# Reading a minibinder's interface with a HIT domain protein

The target is a HIT domain-containing protein from Pseudomonadota. The surface our minibinder covers has a helical part, where hydrophobic side chains lie beside charged ones, and a stretch of loops rich in polar and aromatic residues. Every structure and binding outcome here is computed, not measured.

Target sequence: MAFELAPELQRDCIELATWPLCKVLLMNDCQYPWFILVPQVEGLREIIDLDAQQQLLFWQESKQLSELLMSVFEPDKLNVAALGNMVPQLHVHHIARYVNDAAWPKPVWGVNPAQPYTEAQLVELKKALAL

Starting binder, 94 residues: SEDDKLILRLYYDISNVKQNKDPRSEKGKRAVESLIKNAAKLIKYMNLPPKYAKAAKRIKRKFKTADDKESKKLIKELIKLGHQIIAEVKKMRQ

Computed backbone of the complex, before any changes:
Amino acid sequence: MAFELAPELQRDCIELATWPLCKVLLMNDCQYPWFILVPQVEGLREIIDLDAQQQLLFWQESKQLSELLMSVFEPDKLNVAALGNMVPQLHVHHIARYVNDAAWPKPVWGVNPAQPYTEAQLVELKKALAL
Amino acid sequence: SEDDKLILRLYYDISNVKQNKDPRSEKGKRAVESLIKNAAKLIKYMNLPPKYAKAAKRIKRKFKTADDKESKKLIKELIKLGHQIIAEVKKMRQ
């Protein structure tokens, strides 16, 4: 059973960690602190495709990530969403939002072209997250 | 560590300020205020030379009443100051 990250996620994201259930990804767009959990289970399309124990573990990891984001970024809101129309592989966004961010109050999708992180930004991001 | 978090937030603030097309809008003003606030926190936390706090206060004061042209000039100065603060902190870590 070979789990593989979808090509679009490989292309557009930076892998930060491998947790017991999920890969933890950073969307390569420095406009937003934008993270993605991808359960490492082949064939998943929807959260309900996870069995009961996997769903519990998923939400535990979502909670862990959300608490980390609250501590590190002190955002005004978290946006948590699974949007699979373009990339059907189950992946769940966790986005730290500020009233002053580039997209507020809109969802971050389609507002501005992505701007890649610089290496210096990634170094500081990884230090602050300690993943 | 707190300095790591503050540097990171300052990077995001710089990005937000760069991306706001209208610095006199409510969103643009909030972006400027956030950068100044987080810069001040980092200056205080690292006990940086007073010139950094003085520069931030000057920009904050002038930005309050600036027209569109002066606001864009002050934005460039603020972004430069943000990068200077980050550079100073990185130098102190060596």
């Amino acid at each position: 059973m070979a789990f593989e990250l979808a090509p679009e996620l490989q292309r557009d994201c930076i892998e930060l960690a491998t947790w017991p259930l999920c890969k933890v990804l950073l969307m390569n767009d420095c406009q937003y602190p934008w993270f993605i959990l991808v359960p490492q289970v082949e064939g998943l399309r929807e959260i309900i495709d996870l069995d009961a124990q996997q769903q519990l573990l998923f939400w535990q990891e979502s909670k862990q990530l959300s608490e980390l984001l609250m501590s590190v970024f002190e955002p005004d809101k978290l946006n948590v969403a699974a949007l699979g129309n373009m990339v059907p592989q189950l992946h769940v966004h966790h986005i730290a939002r500020y009233v002053n961010d580039a997209a507020w109050p809109k969802p971050v999708w389609g507002v501005n072209p992505a701007q890649p992180y610089t290496e210096a930004q990634l170094v500081e991001l990884k230090k602050a997250l300690a993943l | 560590s707190e300095d790591d978090k503050l540097i990171l937030r300052l990077y995001y603030d710089i990005s937000n300020v760069k991306q706001n097309k209208d610095p006199r809008s409510e969103k643009g003003k909030r972006a400027v205020e956030s950068l100044i606030k987080n810069a001040a926190k980092l200056i205080k936390y690292m006990n940086l030379p007073p010139k950094y706090a003085k520069a931030a206060k000057r920009i904050k004061r002038k930005f309050k009443t600036a027209d569109d042209k002066e606001s864009k000039k002050l934005i460039k100065e603020l972004i430069k100051l943000g990068h200077q603060i980050i550079a100073e902190v990185k130098k102190m870590r060596q």

The binder lays helix 1 across this surface, while helix 2 reaches the loop around target Asn100 and helix 4 approaches target Glu124. Each trial makes substitutions in the baseline, the best binder so far.

## Helices 1 and 2 on the target surface

Trial 1. Does p.Leu8Glu with p.Lys27Ser weaken or strengthen the association?

Prediction: Weakens it. In the baseline, binder Leu8 rests against target Phe73 and Leu125, and binder Lys27 hydrogen-bonds to the target backbone at Ala102 and Trp104. The variant cannot be placed reliably, so a buried charge and lost hydrogen bonds are only plausible causes.

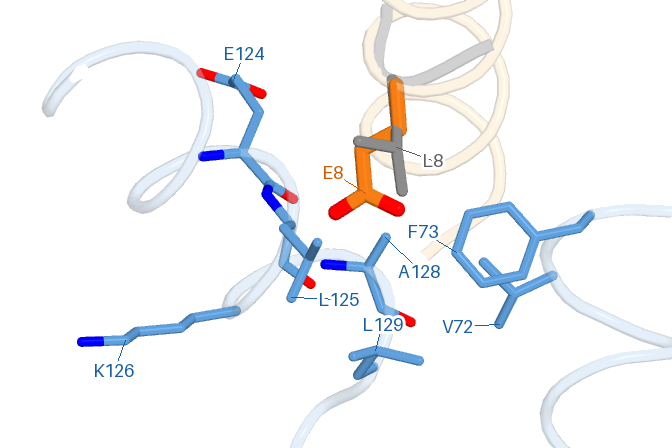
p.Leu8Glu, overlaid on the earlier pose near target Phe73 and Leu125, with the old side chain gray, the new one orange and target residues blue. Throughout, dashed lines are the polar contacts of just the one model drawn; only those that persist from model to model count as bonds in the text.

Trial 2. What is the expected effect of p.Ser15Gly?

Prediction: Essentially none. Binder Ser15 only grazes target Cys30, Gln31 and Gln115, so glycine, which makes no lasting contact, apparently gives up little.

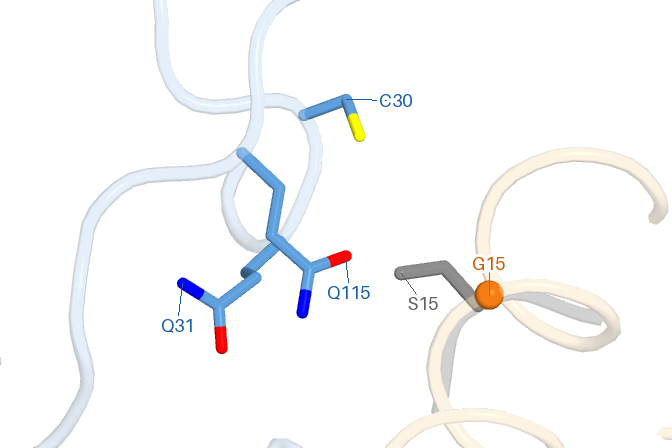
p.Ser15Gly beside target Cys30, Gln31 and Gln115.

Trial 3. Is p.Arg9Leu with p.Lys27Gln an improvement over the baseline?

Prediction: No, it's on par. Binder position 9 trades a salt bridge with target Glu74 for packing against target Phe73, while binder Gln27 still hydrogen-bonds to the loop backbone. Binder Lys5 takes over the salt bridge, which may compensate.

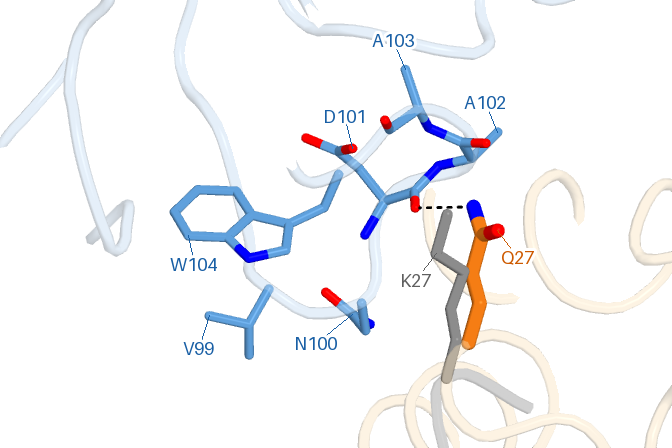
p.Lys27Gln along the target loop from Val99 to Trp104.

Trial 4. Is p.Ser15Glu with p.Ala31Glu a help, a hindrance or neither?

Prediction: A hindrance. Binder Ser15 and Ala31 initially make glancing contacts, the latter with target Asn100. The variant has no dependable pose. Glutamate might crowd the target loop where alanine fits, but this pair does not separate the two effects.

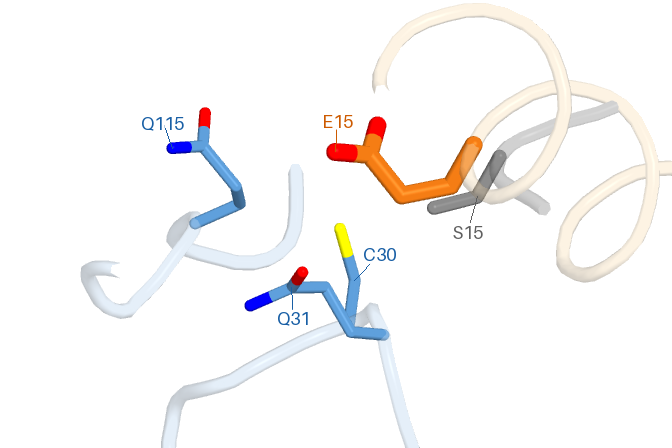
p.Ser15Glu near target Cys30, Gln31 and Gln115.

## Around target Glu124 and Gln31

Trial 5. Does p.Asp4Glu loosen or tighten the association?

Prediction: Does neither. Binder Asp4 packs against target Lys127 and Ala128, close to the like charge of target Glu124. Glutamate keeps the charge and touches more lightly. Elsewhere, binder Lys90 gains a salt bridge to target Glu124, with no evident net benefit.

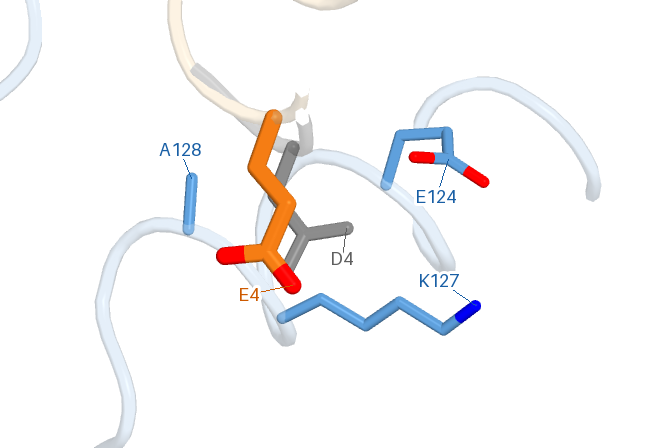
p.Asp4Glu with target Glu124, Lys127 and Ala128.

Trial 6. What should we expect from p.Ser15Glu with p.Lys90Val?

Prediction: Greatly enhanced binding, and both enter the baseline. Binder Glu15 settles against target Cys30 and Gln31, which serine hardly reaches, and binder Tyr12 also gains contact with that glutamine. On helix 4, Val90 only brushes the target, as lysine did. Fuller packing may help, though neither substitution can take sole credit. The result suggests that p.Ala31Glu is the liability in trial 4.

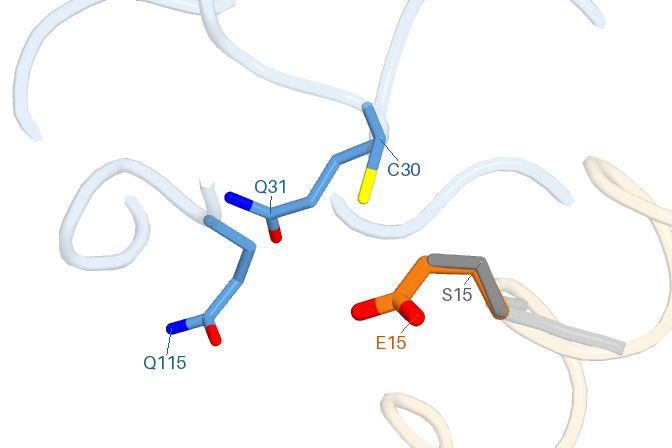
p.Ser15Glu facing target Cys30, Gln31 and Gln115.

Trial 7. Does p.Leu8Ile improve on the baseline?

Prediction: No, it's level. Isoleucine keeps contact with target Leu125 and exchanges target Phe73 for Ala128. This hydrophobic patch seems to accept either shape.

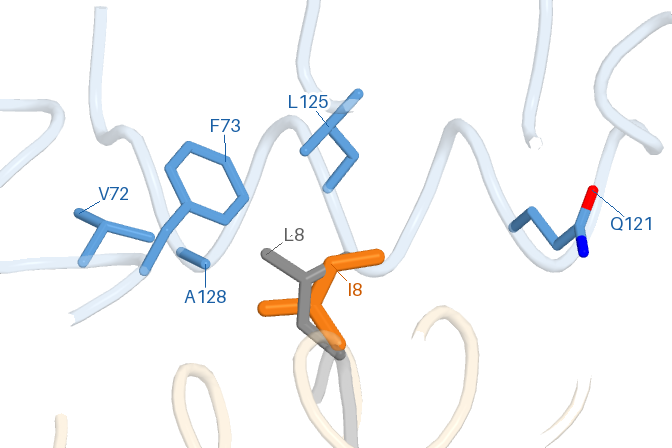
p.Leu8Ile among target Phe73, Leu125 and Ala128.

Trial 8. What is the verdict on p.Glu15Ile with p.Gln19His: help, hindrance or neither?

Prediction: A major hindrance. Binder Ile15 holds target Cys30 but loses Gln31, while binder His19 adds hydrogen bonds to target Gln31 and Gln115. A branched hydrophobe may suit this polar spot poorly, but the contacts do not explain so large a drop.

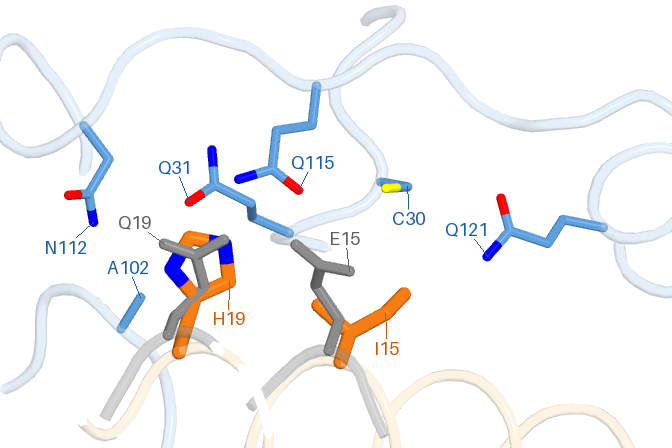
p.Gln19His and p.Glu15Ile near target Cys30, Gln31, Ala102 and Gln115.

Trial 9. Does p.Tyr11Ala with p.Glu15Tyr weaken or strengthen binding?

Prediction: Weakens it greatly. In the baseline, binder Tyr11 lies against target Gln121 and Glu124, and binder Glu15 against target Cys30 and Gln31. No trustworthy pose emerges for the variant. Removing one ring and adding another a turn along could spoil the fit of helix 1.

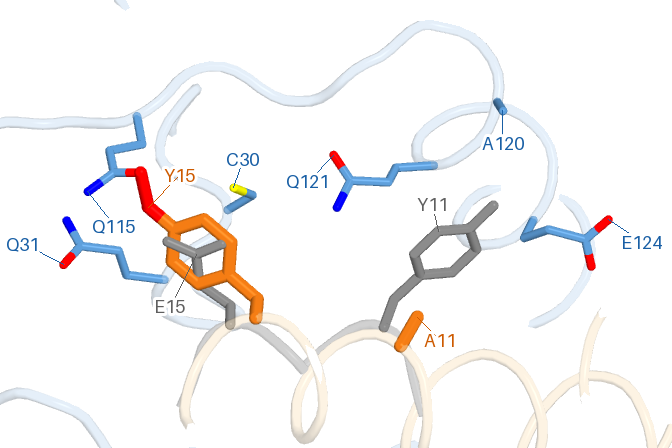
p.Glu15Tyr and p.Tyr11Ala with target Cys30, Gln31, Gln121 and Glu124.

## The flanks: target Lys127 and Asn100

Trial 10. How is p.Asp4Ala with p.Arg30Ser expected to affect binding?

Prediction: It enhances binding greatly, and both are carried forward. Binder Ala4 keeps the packing against target Lys127 and Ala128 without placing an acid near target Glu124. On helix 2, Ser30 hydrogen-bonds to target Asn100, which arginine only skims. Less repulsion, the new bond or both could be responsible.

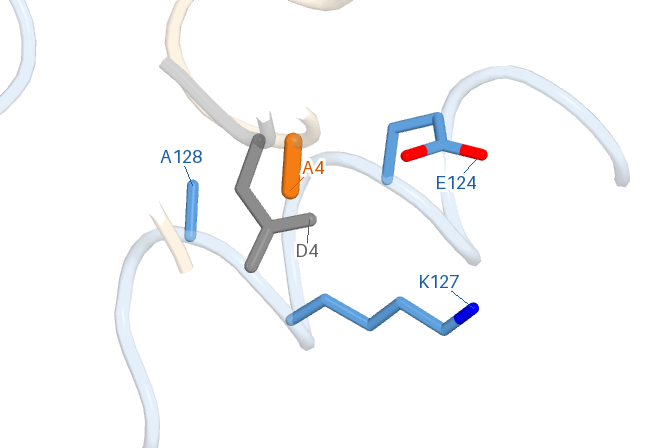
p.Asp4Ala beside target Glu124, Lys127 and Ala128.

Trial 11. Is p.Lys27Arg with p.Arg93His an improvement?

Prediction: No, it's a step backward. Binder Arg27 keeps the backbone hydrogen bond to target Trp104 but loses the one to Asp101, and binder Asn20 loses its bond to target Asn100. Binder His93 gives up the salt bridge with target Glu124. Losses on either flank could matter.

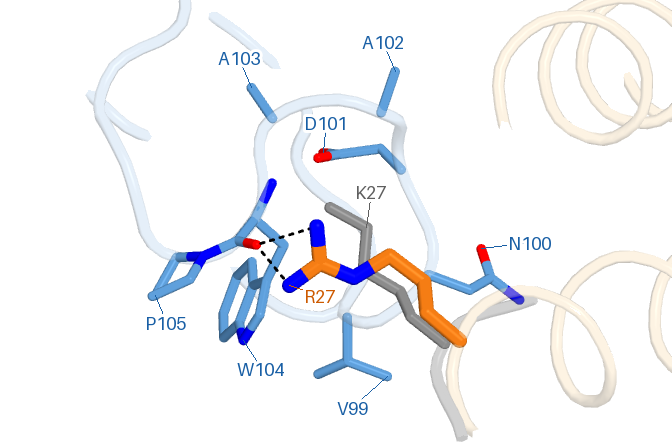
p.Lys27Arg against the target loop from Val99 to Pro105.

Trial 12. Does p.Val90Glu with p.Arg93Trp help, hinder or do neither?

Prediction: It hinders severely. Binder Trp93 touches target Glu124 but cannot replace arginine's salt bridge, and binder Glu90 brings a negative charge close to the same acid. Exchanging attraction for repulsion is a likely explanation.

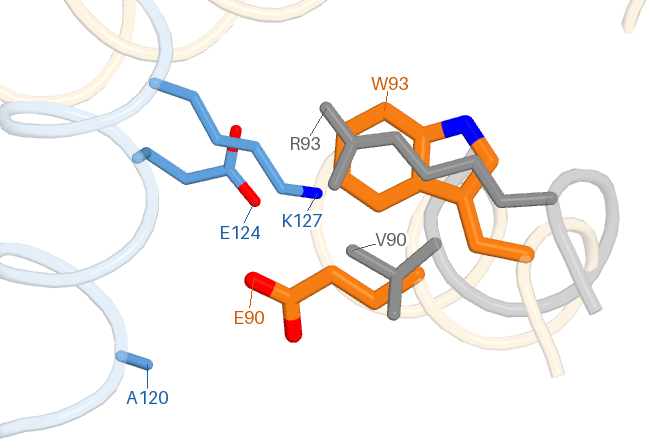
p.Arg93Trp and p.Val90Glu near target Ala120, Glu124 and Lys127.

## Helix 1 and the target loops

Trial 13. Does p.Ser1Gln with p.Tyr12Met weaken or strengthen the association?

Prediction: Weakens it. Binder Tyr12 nestles among target Cys30, Gln31, Tyr32, Pro33 and Phe73 and hydrogen-bonds to target Tyr117. Methionine reaches target Pro33, Phe73 and Tyr98 but lacks that bond. Binder position 1 stays peripheral, making the lost tyrosine the likelier cause, although trial 19 complicates this reading.

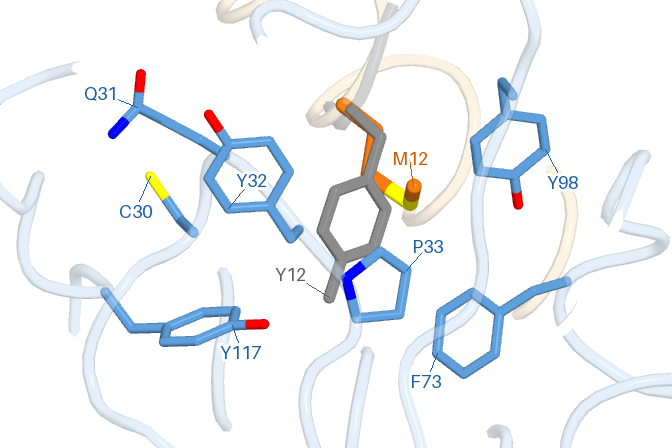
p.Tyr12Met among target Pro33, Phe73, Tyr98 and Tyr117.

Trial 14. What effect is expected from p.Asp13His?

Prediction: Enhanced binding, and it joins the baseline. Binder Asp13 has no stable partner, whereas histidine packs against target Tyr98, plausibly because its ring suits an aromatic neighbor. Nearby, binder Asn16 and Ala31 gain contact with target Asn100, and binder Gln19 hydrogen-bonds to target Asn112.

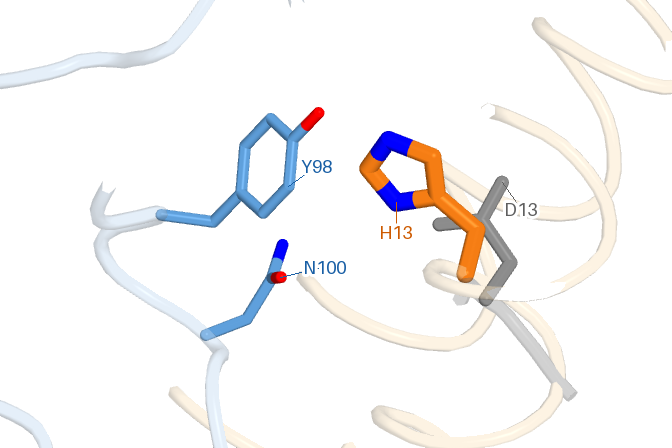
p.Asp13His with target Tyr98 and Asn100.

Trial 15. Is p.Asn16Asp with p.Val90Lys better than the baseline?

Prediction: No, it's a long step backward. Binder Asp16 stays against target Asn100 and Asp101 but loses its hydrogen bond to the former and sets an acid beside the latter. Binder His13 also loses target Tyr98. Binder Lys90 makes only faint contact, yet it reverses part of trial 6, so either substitution may contribute.

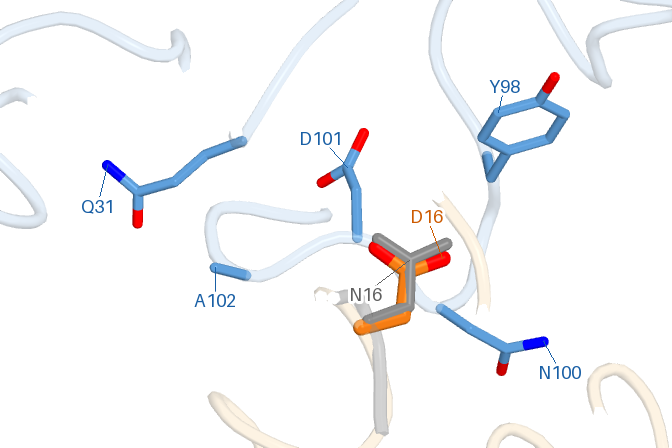
p.Asn16Asp near target Tyr98, Asn100 and Asp101.

Trial 16. Is p.Gln19Leu a help, a hindrance or neither?

Prediction: Neither, really. Leucine keeps contact with target Ala102 and replaces a hydrogen bond to target Asn112 with packing against target Gln31, apparently an even trade.

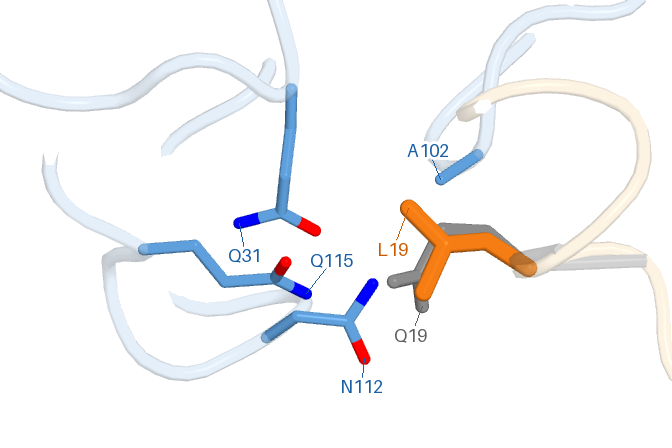
p.Gln19Leu beside target Gln31, Ala102 and Asn112.

Trial 17. Does p.Lys5Thr with p.Asn20Tyr loosen or tighten binding?

Prediction: Does neither. Binder Thr5 has less contact than lysine with target Val72 and Ala128. In the loop after helix 1, binder Tyr20 keeps the backbone hydrogen bond to target Asn100, adds one to Asp101 and leans on Ala102. Gains and losses may cancel.

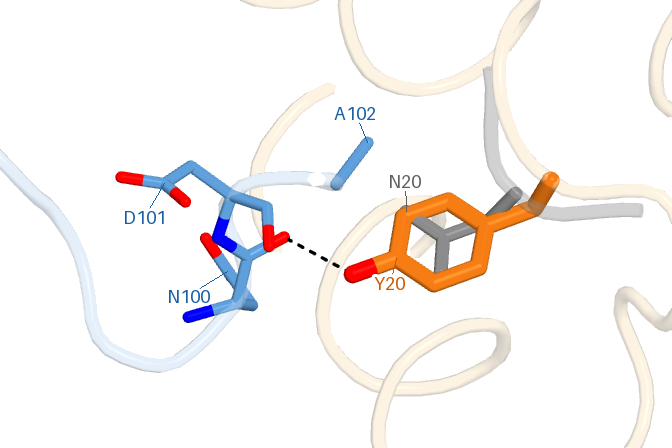
p.Asn20Tyr with target Asn100, Asp101 and Ala102.

Trial 18. What is p.Tyr12Pro expected to do?

Prediction: Diminish binding sharply. Proline touches target Pro33 and Tyr98 but loses most of tyrosine's contacts, including target Phe73 and the hydrogen bond to Tyr117. Lacking a backbone NH, it probably also strains helix 1.

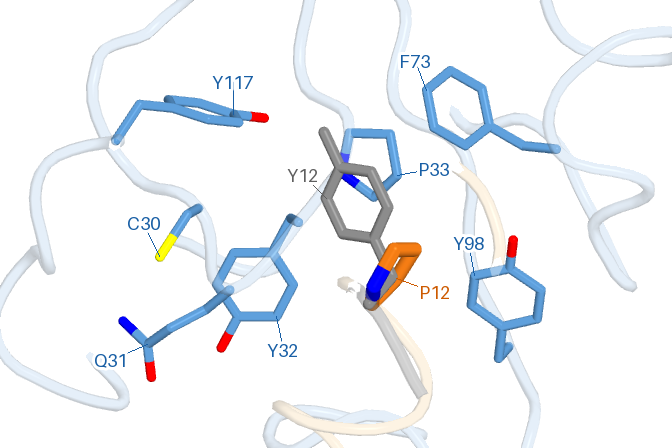
p.Tyr12Pro among target Pro33, Phe73, Tyr98 and Tyr117.

Trial 19. Is p.Leu8Met with p.Tyr12Val an improvement over the baseline?

Prediction: No, it's on par. Binder Val12 packs against target Phe73 and Tyr98 with no bond to Tyr117, while binder Met8 keeps target Leu125 and exchanges Phe73 for Glu124. Tyrosine is thus replaceable in this setting. The contacts leave open whether valine suffices or Met8 compensates.

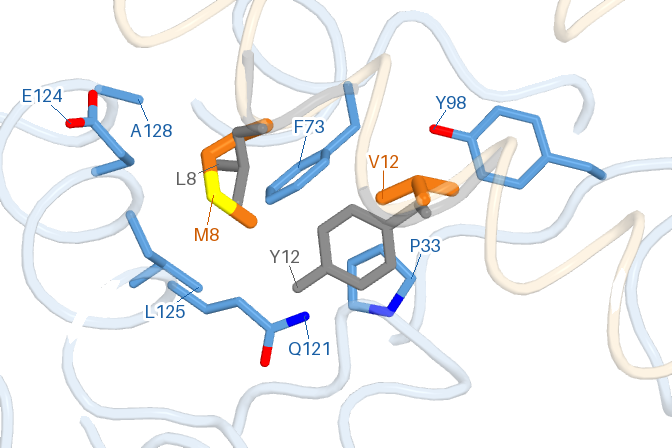
p.Tyr12Val and p.Leu8Met near target Phe73, Tyr98, Glu124 and Leu125.

## The whole interface

The best design is that of trial 14, which carries p.Asp4Ala, p.Asp13His, p.Ser15Glu, p.Arg30Ser and p.Lys90Val. It is predicted to bind far better than the start, with a confidently modelled interface.

Final binder: SEDAKLILRLYYHIENVKQNKDPRSEKGKSAVESLIKNAAKLIKYMNLPPKYAKAAKRIKRKFKTADDKESKKLIKELIKLGHQIIAEVVKMRQ

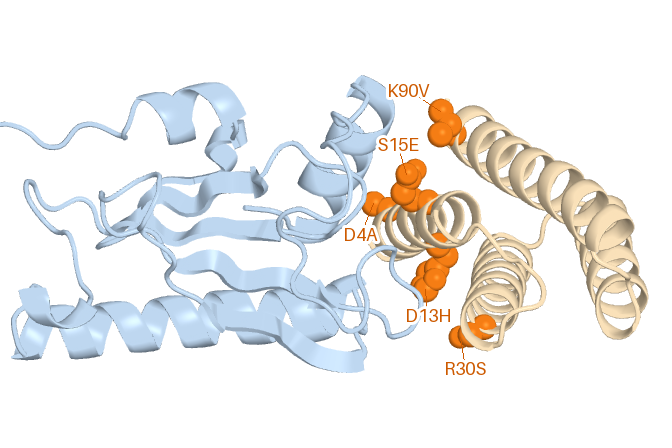
The final complex, with the target pale blue, the binder pale orange and side chains that differ from the start as orange spheres.

The predictions favor a helix 1 with a hydrophobic side chain at position 8 against target Leu125, and Tyr12 reaching target Phe73 and Tyr117, though Val12 paired with Met8 does comparably. They favor binder His13 against target Tyr98. With less certainty, because the evidence comes from paired substitutions, they favor binder Tyr11 against target Gln121 and binder Glu15 against target Gln31.

The loop around target Asn100 appears to want hydrogen-bonding partners, supplied by binder Asn16, Lys27 and Ser30, with a small residue at binder position 31. Near target Glu124, the preferred binder has neutral Ala4 and Val90, plus Arg93 for a salt bridge. Binder positions 5, 9, 19 and 20 tolerate some change.

Proline at binder position 12 is the clearest thing to avoid. The predictions also disfavor combinations that put acids at positions 8, 16, 31 or 90, place isoleucine or tyrosine at 15, or remove Arg93.